Mutating a minibinder against a Vulcanisaeta cyclophilin-like protein

The target was a cyclophilin TM1367-like domain-containing protein from Vulcanisaeta, or possibly one domain of it: MENELILEVRDLGNIIIKLEPAISPLTYARLGKSLPARANAIKYSQVIIIPLDLGLVSEGKRTSLKPYEVGYWVKKRSLVIALNNIDLGEQVNVLGYVINGAELLNKLNGGYSIRLLIK

The starting design was a 64-residue minibinder: MKAEMSDEDRANFKQQMRKLRDEARQSSDEDEKEFLRQSIRSFALIFADEDPDLYKRLLEEIKQ

A model of the two together, with the target as the first chain:
């Protein structure tokens, strides 16, 4: 069973995210069908945001993320990685959490070209 | 505590969008230019509800 999302940050390295499909199974399935993909990510506020349209379906009742959790911010049609505790105030479908590369996330400033794939 | 874009966050976002625009303008690779323009378009959608004037300006800037 493949349950890792790999973010290949151009010229800088990889971020590895452990996926937990049971939390948001439909969003997880849509993620798998949309990858591999290329996106540009930006850091703003306490999140890294990665536009990637997985639809407008809500799963679960979360609106907040703990540090290094990864979710799908439904209204913004984007993946989001929390760098700290944050309440988005809007539906987030939780997908998993960062297990490797947190140091790279903290050093990122500005926009980044990334390739996303499931392994 | 609800996430709301502070003035500092908004300024940082505008700066990041300008960087992407400048990279697109300077690139000689048409696929890279379009990828960067699409990225700006997607990010502008994030601002659409909060700052409609910025959204319109960003969309106009990527036409160049």
């Amino acid at each position: 069973m493949e349950n890792e999302l790999i973010l290949e940050v151009r010229d800088l390295g990889n971020i590895i995210i452990k996926l937990e499909p049971a939390i948001s199974p439909l969003t997880y399935a849509r993620l798998g069908k949309s990858l591999p993909a290329r996106a540009n990510a930006i850091k703003y506020s306490q999140v890294i945001i990665i536009p990637l349209d997985l639809g407008l379906v809500s799963e679960g009742k979360r609106t907040s993320l703990k540090p290094y959790e990864v979710g799908y911010w439904v209204k913004k049609r984007s993946l989001v990685i929390a760098l700290n505790n944050i309440d988005l105030g809007e539906q987030v479908n939780v997908l998993g959490y960062v297990i490797n590369g947190a140091e790279l996330l903290n050093k990122l400033n500005g926009g980044y070209s990334i390739r996303l794939l499931i392994k | 505590m609800k996430a709301e874009m502070s003035d500092e966050d908004r300024a940082n976002f505008k700066q990041q969008m300008r960087k992407l625009r400048d990279e697109a303008r300077q690139s000689s690779d048409e696929d890279e230019k379009e990828f960067l323009r699409q990225s700006i378009r997607s990010f502008a959608l994030i601002f659409a509800d909060e700052d409609p004037d910025l959204y319109k300006r960003l969309l106009e800037e990527i036409k160049q």

The site lay across target strands bearing Arg38, Asn40, Ile42, Tyr44, Ile49 and Pro51. The binder's second helix covered these strands with Phe35, Phe43 and Ile46, and its first helix added Phe13. Binder Glu32 and Asp49 paired with target Arg38 and Lys75, respectively, while the binder's N-terminal tail met the target loop carrying Ile86 and Asp87. All structures and effects on binding described here were predicted by computation, and none was measured.

The first variant, L45F, came out ahead of the starting design in the prediction. Leu45, in the binder's second helix, had no lasting target contact, whereas phenylalanine grazed target Lys75. Binder Met1 also settled against target Ile86. The larger ring may have reached the hydrocarbon stem of the lysine more easily. This variant became the incumbent, the best design so far and the parent of the next.

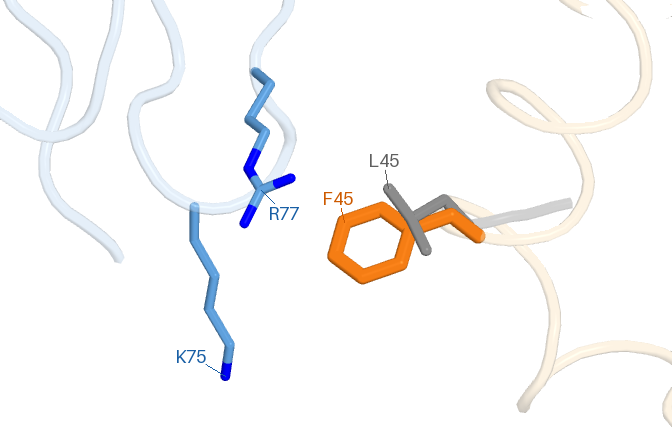
L45F beside target Lys75 and Arg77, with the old side chain in gray, the new one in orange and target residues in blue. Only one of the repeated predictions is pictured each time, with dashes for its possible hydrogen bonds; the text goes by what most predictions agree on, which may be fewer bonds.

S27T scored above the incumbent and was carried forward. Neither serine nor threonine at this binder loop position made steady contact with the target, so the interface did not explain the gain.

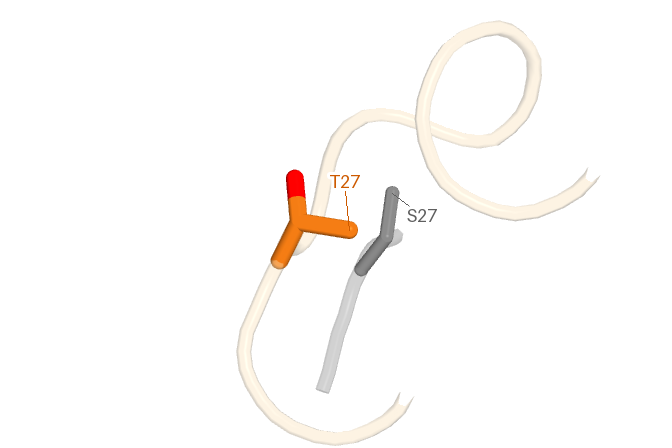
S27T, with no target residue near enough to draw.

A3S+F13Y came out behind in the prediction and was dropped. In the binder's tail, Ala3 had rested on target Ile86 and Leu88 and formed a backbone hydrogen bond with target Asp87. Serine merely brushed target Tyr44, and binder Met1 also lost its backbone bond to Asp87. In the first helix, Tyr13 kept the contact with target Ile42. Release of the tail was a plausible cause, although neither mutation was tested alone.

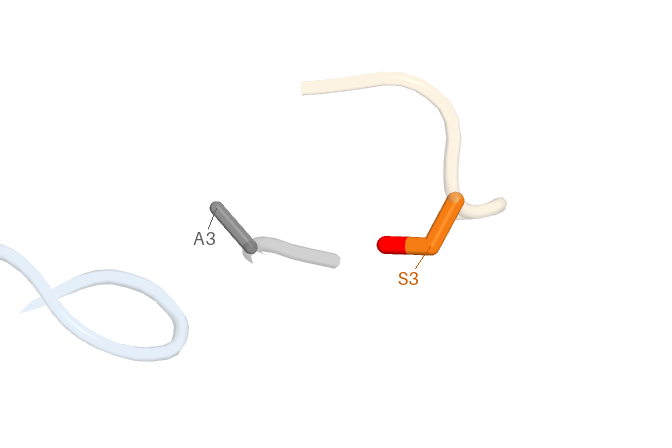
A3S, with the old binder laid onto the new pose and no target residue within drawing range.

M1V scored about level with the incumbent, which stayed. Valine at the tip of the binder's tail gave up methionine's contact with target Ile86 but kept the backbone hydrogen bond to target Asp87. The side-chain contact therefore seemed dispensable.

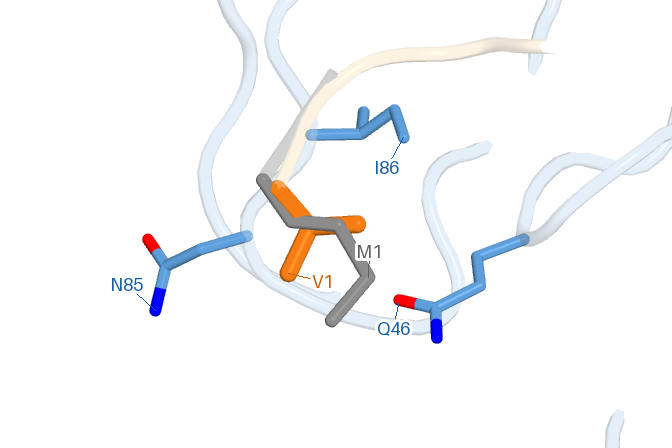
M1V with target Gln46, Asn85 and Ile86.

By the model, Q16K was about as likely to bind as the incumbent, and it was not kept. Gln16, in the binder's first helix, had lain against target Ile42, Gly110 and Gly111, hydrogen-bonding to the Gly111 backbone. Lysine retained only Ile42 and Gly110, and binder Phe35 and Ser39 stopped packing against target Asn40. These losses apparently cost little.

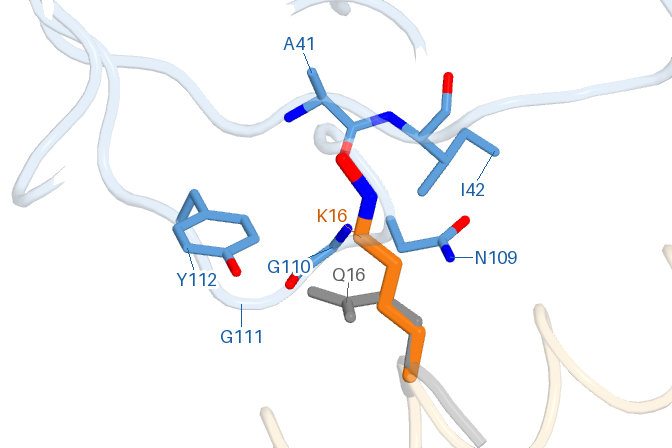
Q16K near target Ile42, Gly110 and Gly111.

A3L made little difference to the prediction, so Ala3 remained. Leucine in the binder's tail exchanged target Leu88 for Trp73 while preserving the Ile86 contact and the backbone bond to Asp87. Elsewhere, binder Asp49 gained a salt bridge to target Lys76, and binder Ile46 left target Pro51. There appeared to be room for a larger aliphatic group, but no net reward.

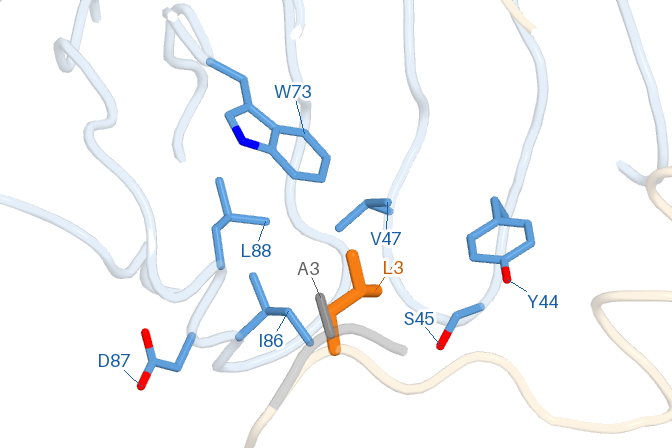
A3L among target Trp73, Ile86, Asp87 and Leu88.

Q16E also finished roughly even and was set aside. Glutamate has nearly the shape of glutamine, and it reproduced the first helix's contacts with target Ile42, Gly110 and Gly111, including a hydrogen bond to the Gly111 backbone. Binder position 16 had thus tolerated either charge.

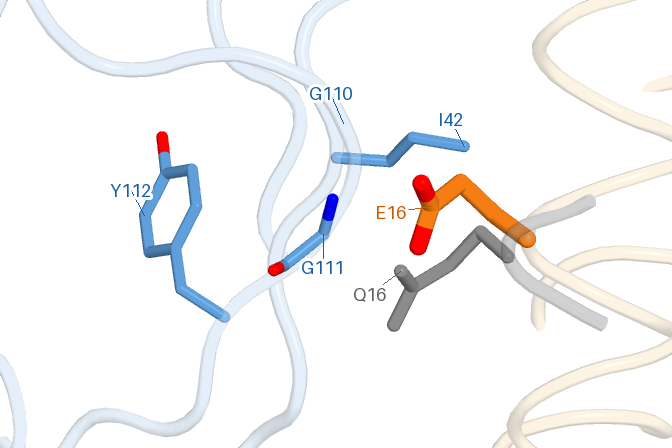
Q16E with target Ile42, Gly110, Gly111 and Tyr112.

E50G came out far ahead in the prediction and became the incumbent. Glu50, in the loop after the binder's second helix, had leaned on target Tyr44 and hydrogen-bonded to it, while glycine made no steady contact. Other binder residues gained partners: Phe13 reached target Tyr44, Phe45 met target Lys76, and Asp49 formed a salt bridge with that lysine. Binder Ile46 lost target Pro51, and binder Phe47 lost Tyr44. Removing the glutamate, or adding glycine's backbone freedom, may have let both helices seat more favorably. A residue can form a hydrogen bond and still be worth replacing.

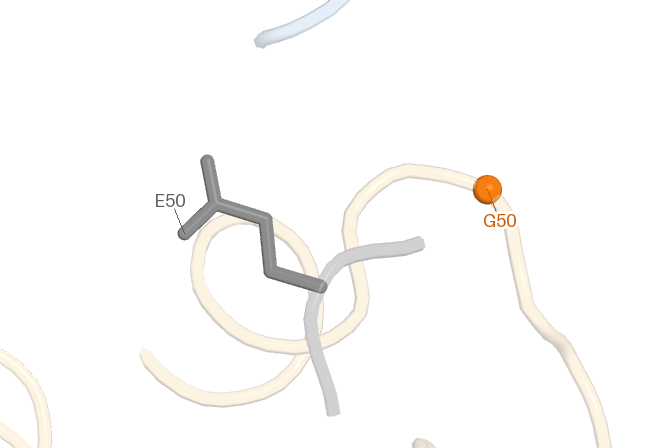
E50G, with the old binder superimposed on the new pose and no target residue close enough to show.

A3Y+N12Y scored below the incumbent and was discarded. Tyr3 kept the tail's contacts with target Ile86, Asp87 and Leu88, added Trp73 and Tyr44, and hydrogen-bonded to Tyr44. In the binder's first helix, Asn12 had only skimmed target Ile42, Lys43 and Gly110, whereas Tyr12 pressed against target Tyr44 and Gly110 and bonded to the Gly110 backbone. Binder Gln16 lost its packing against target Gly111. The added contacts did not explain the decline, and neither mutation could be singled out.

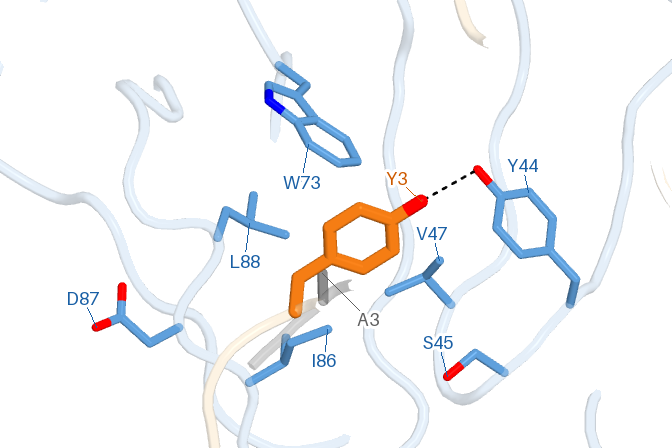
A3Y with target Tyr44, Trp73, Ile86, Asp87 and Leu88.

With L20F+F47M, the design was more likely to bind, by the model, and both mutations were carried forward. In the binder's first helix, Phe20 lay against target Asn40, which leucine had scarcely reached. Position 47, in the second helix, had no steady target contact before or after, but neighboring Ile46 gained target Tyr44. Binder Gln16 lost target Gly110 and its hydrogen bond to Gly111, and binder Phe35 left Asn40. Either the new ring or repacking around Met47 could have helped.

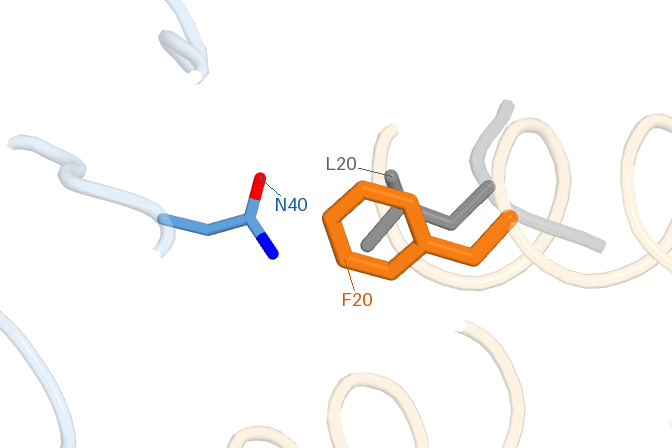
L20F beside target Asn40.

D9I+N12Y, both in the binder's first helix, fell far behind in the prediction and was rejected. Asp9 had hydrogen-bonded to the backbone of target Ser45. An isoleucine side chain cannot do so, and it rested on target Tyr44 instead. Tyr12 replaced light contacts with target Ile42 and Asn109 by packing against Ile42 and Gly110 and bonding to the Gly110 backbone. Binder Met5 and Ile46 lost target Tyr44, and binder Gln16 lost target Gly111, although binder Phe35 and Ser39 gained packing against target Asn40. The two larger residues may together have disturbed the fit around Tyr44.

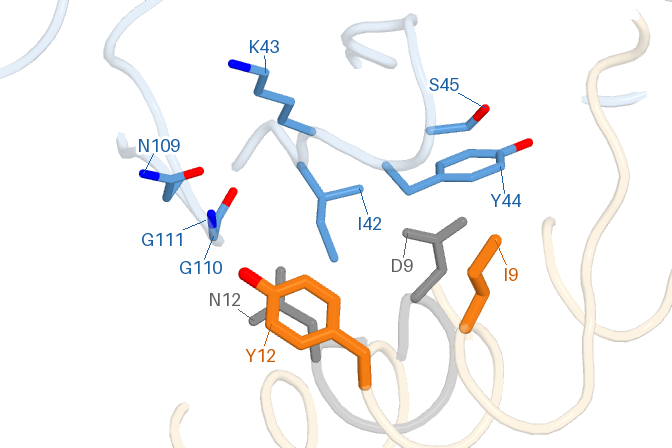
N12Y and D9I near target Ile42, Tyr44, Ser45 and Gly110.

F20H scored about the same as the incumbent, and Phe20 was retained. The smaller, more polar ring in the first helix only grazed target Asn40. Binder Ser39 lost its hydrogen bond to Asn40, and binder Phe43 left target Ile42 and Pro51. New contacts may have compensated: binder Glu4 with target Ser45, and binder Asn12 and Gln16 with target Gly110.

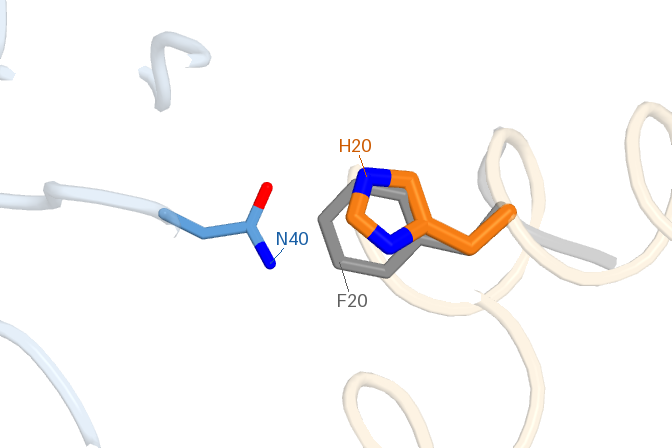
F20H beside target Asn40.

The prediction for S42L was essentially unchanged, leaving the incumbent in place. Serine and leucine at this position in the binder's second helix both sat against target Pro51, and the extra hydrocarbon found no new partner.

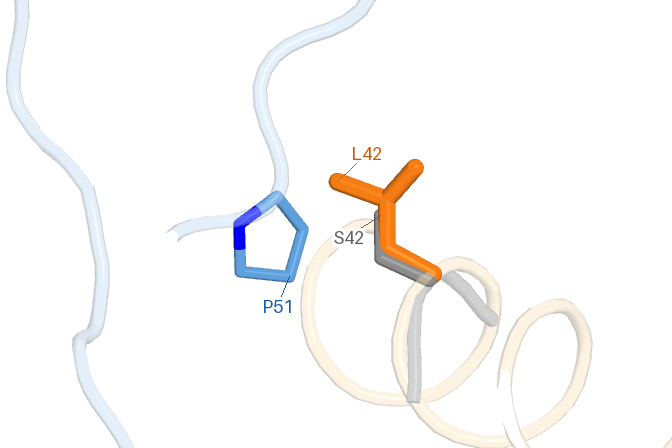
S42L beside target Pro51.

D49E came out about even and was not adopted. In the binder loop, Asp49 had formed salt bridges with target Lys75 and Lys76, but it also lay near the like charge of target Glu90. The longer glutamate only brushed target Tyr44 and Lys76. Lost attraction and relieved repulsion may have roughly cancelled.

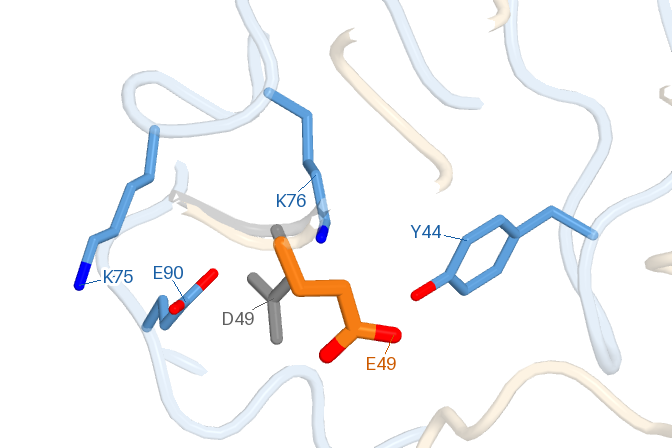
D49E with target Tyr44, Lys75, Lys76 and Glu90.

I46M was less likely to bind, by the model, so isoleucine stayed. From the binder's second helix, Ile46 had nestled among target Tyr44, Ile49, Pro51 and Lys76, with its backbone hydrogen-bonded to Lys76. Methionine kept all of this except Tyr44, and binder Phe35 and Ser39 gained packing against target Asn40. A flexible, unbranched chain probably fitted this patch less well.

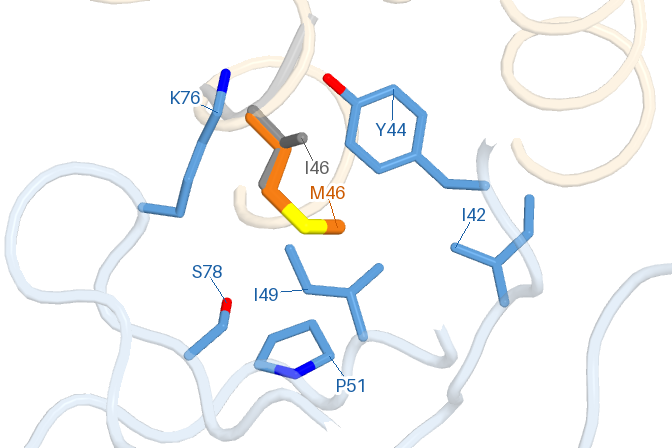
I46M among target Tyr44, Ile49, Pro51 and Lys76.

N12M+F35L scored below the incumbent and was dropped. In the binder's first helix, Met12 lay against target Ile42, Tyr44 and Gly110, where asparagine had made only glancing contacts. In the second, Leu35 kept target Arg38 but lost Ala39. Binder Asp9 also lost its bond to target Ser45, and binder Ile46 lost Tyr44. Crowding at position 12, reduced coverage at position 35, or both could have been responsible.

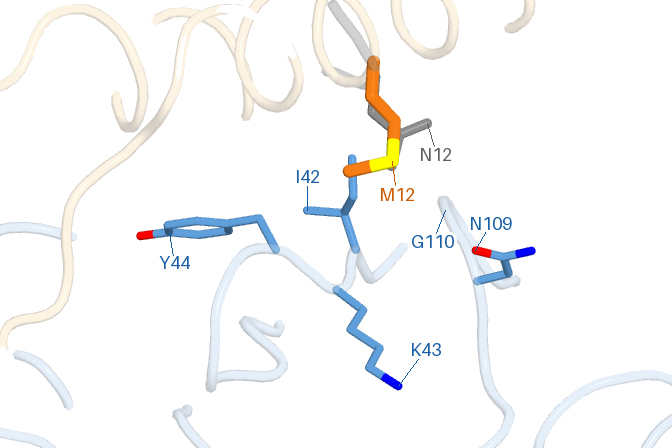
N12M near target Ile42, Tyr44 and Gly110.

I46T came out far behind in the prediction and was rejected. Threonine in the binder's second helix kept its contact and backbone hydrogen bond with target Lys76 but lost target Tyr44, Ile49 and Pro51. Binder Asp9 and Gln16 also lost target Ser45 and Gly111, respectively. Threonine is branched like isoleucine but smaller and polar, so this result and the milder decline with methionine suggested a need for nonpolar bulk as well as shape.

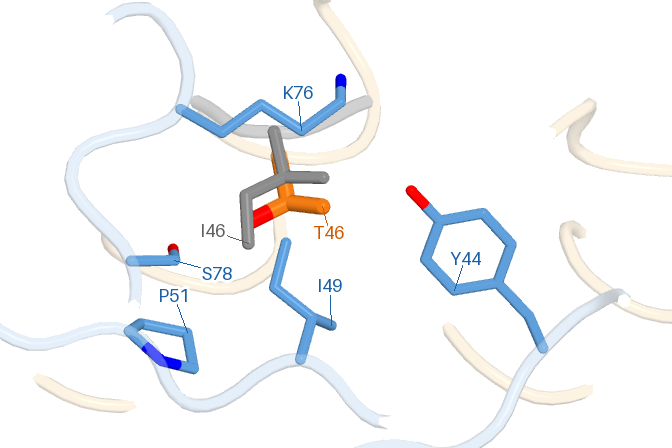
I46T with target Tyr44, Ile49, Pro51 and Lys76.

The best design overall carried L20F+S27T+L45F+F47M+E50G and came out far ahead of the start in the prediction: MKAEMSDEDRANFKQQMRKFRDEARQTSDEDEKEFLRQSIRSFAFIMADGDPDLYKRLLEEIKQ

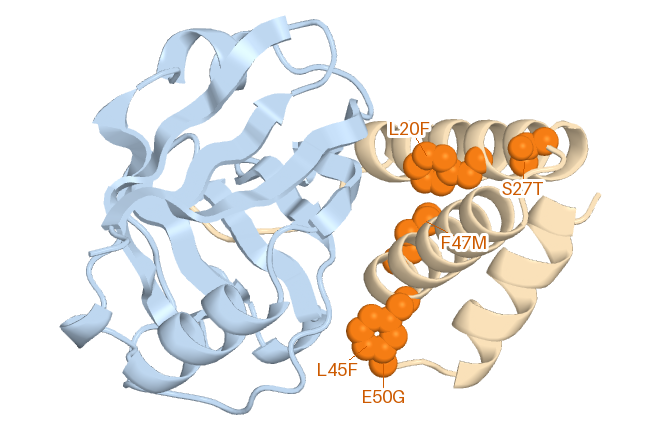
The whole final complex, with the target in pale blue, the binder in pale orange and side chains that differ from the start as orange spheres.

The predictions favored a nonpolar binder face over the target's strands. Its best-supported member was Ile46, set among target Tyr44, Ile49, Pro51 and Lys76. Around it, binder Phe13 and Phe43 covered target Ile42, binder Phe20 met target Asn40, binder Phe35 lay on target Arg38 and Ala39, and binder Phe45 lay along target Lys76 and Arg77. At the edges, the favored design paired its tail backbone with target Asp87, with alanine or leucine acceptable at position 3, and bonded its Asp9 to target Ser45. Binder Glu32 and Asp49 faced basic target residues, though the former was never varied and the latter's salt bridges seemed dispensable.

The predictions also favored glycine over glutamate at binder position 50 and threonine over serine at 27, while positions 1, 16 and 42 tolerated the mutations tried. They disfavored methionine and especially threonine at 46, the paired change that released the tail, and every variant that enlarged Asn12, although that mutation always came with another.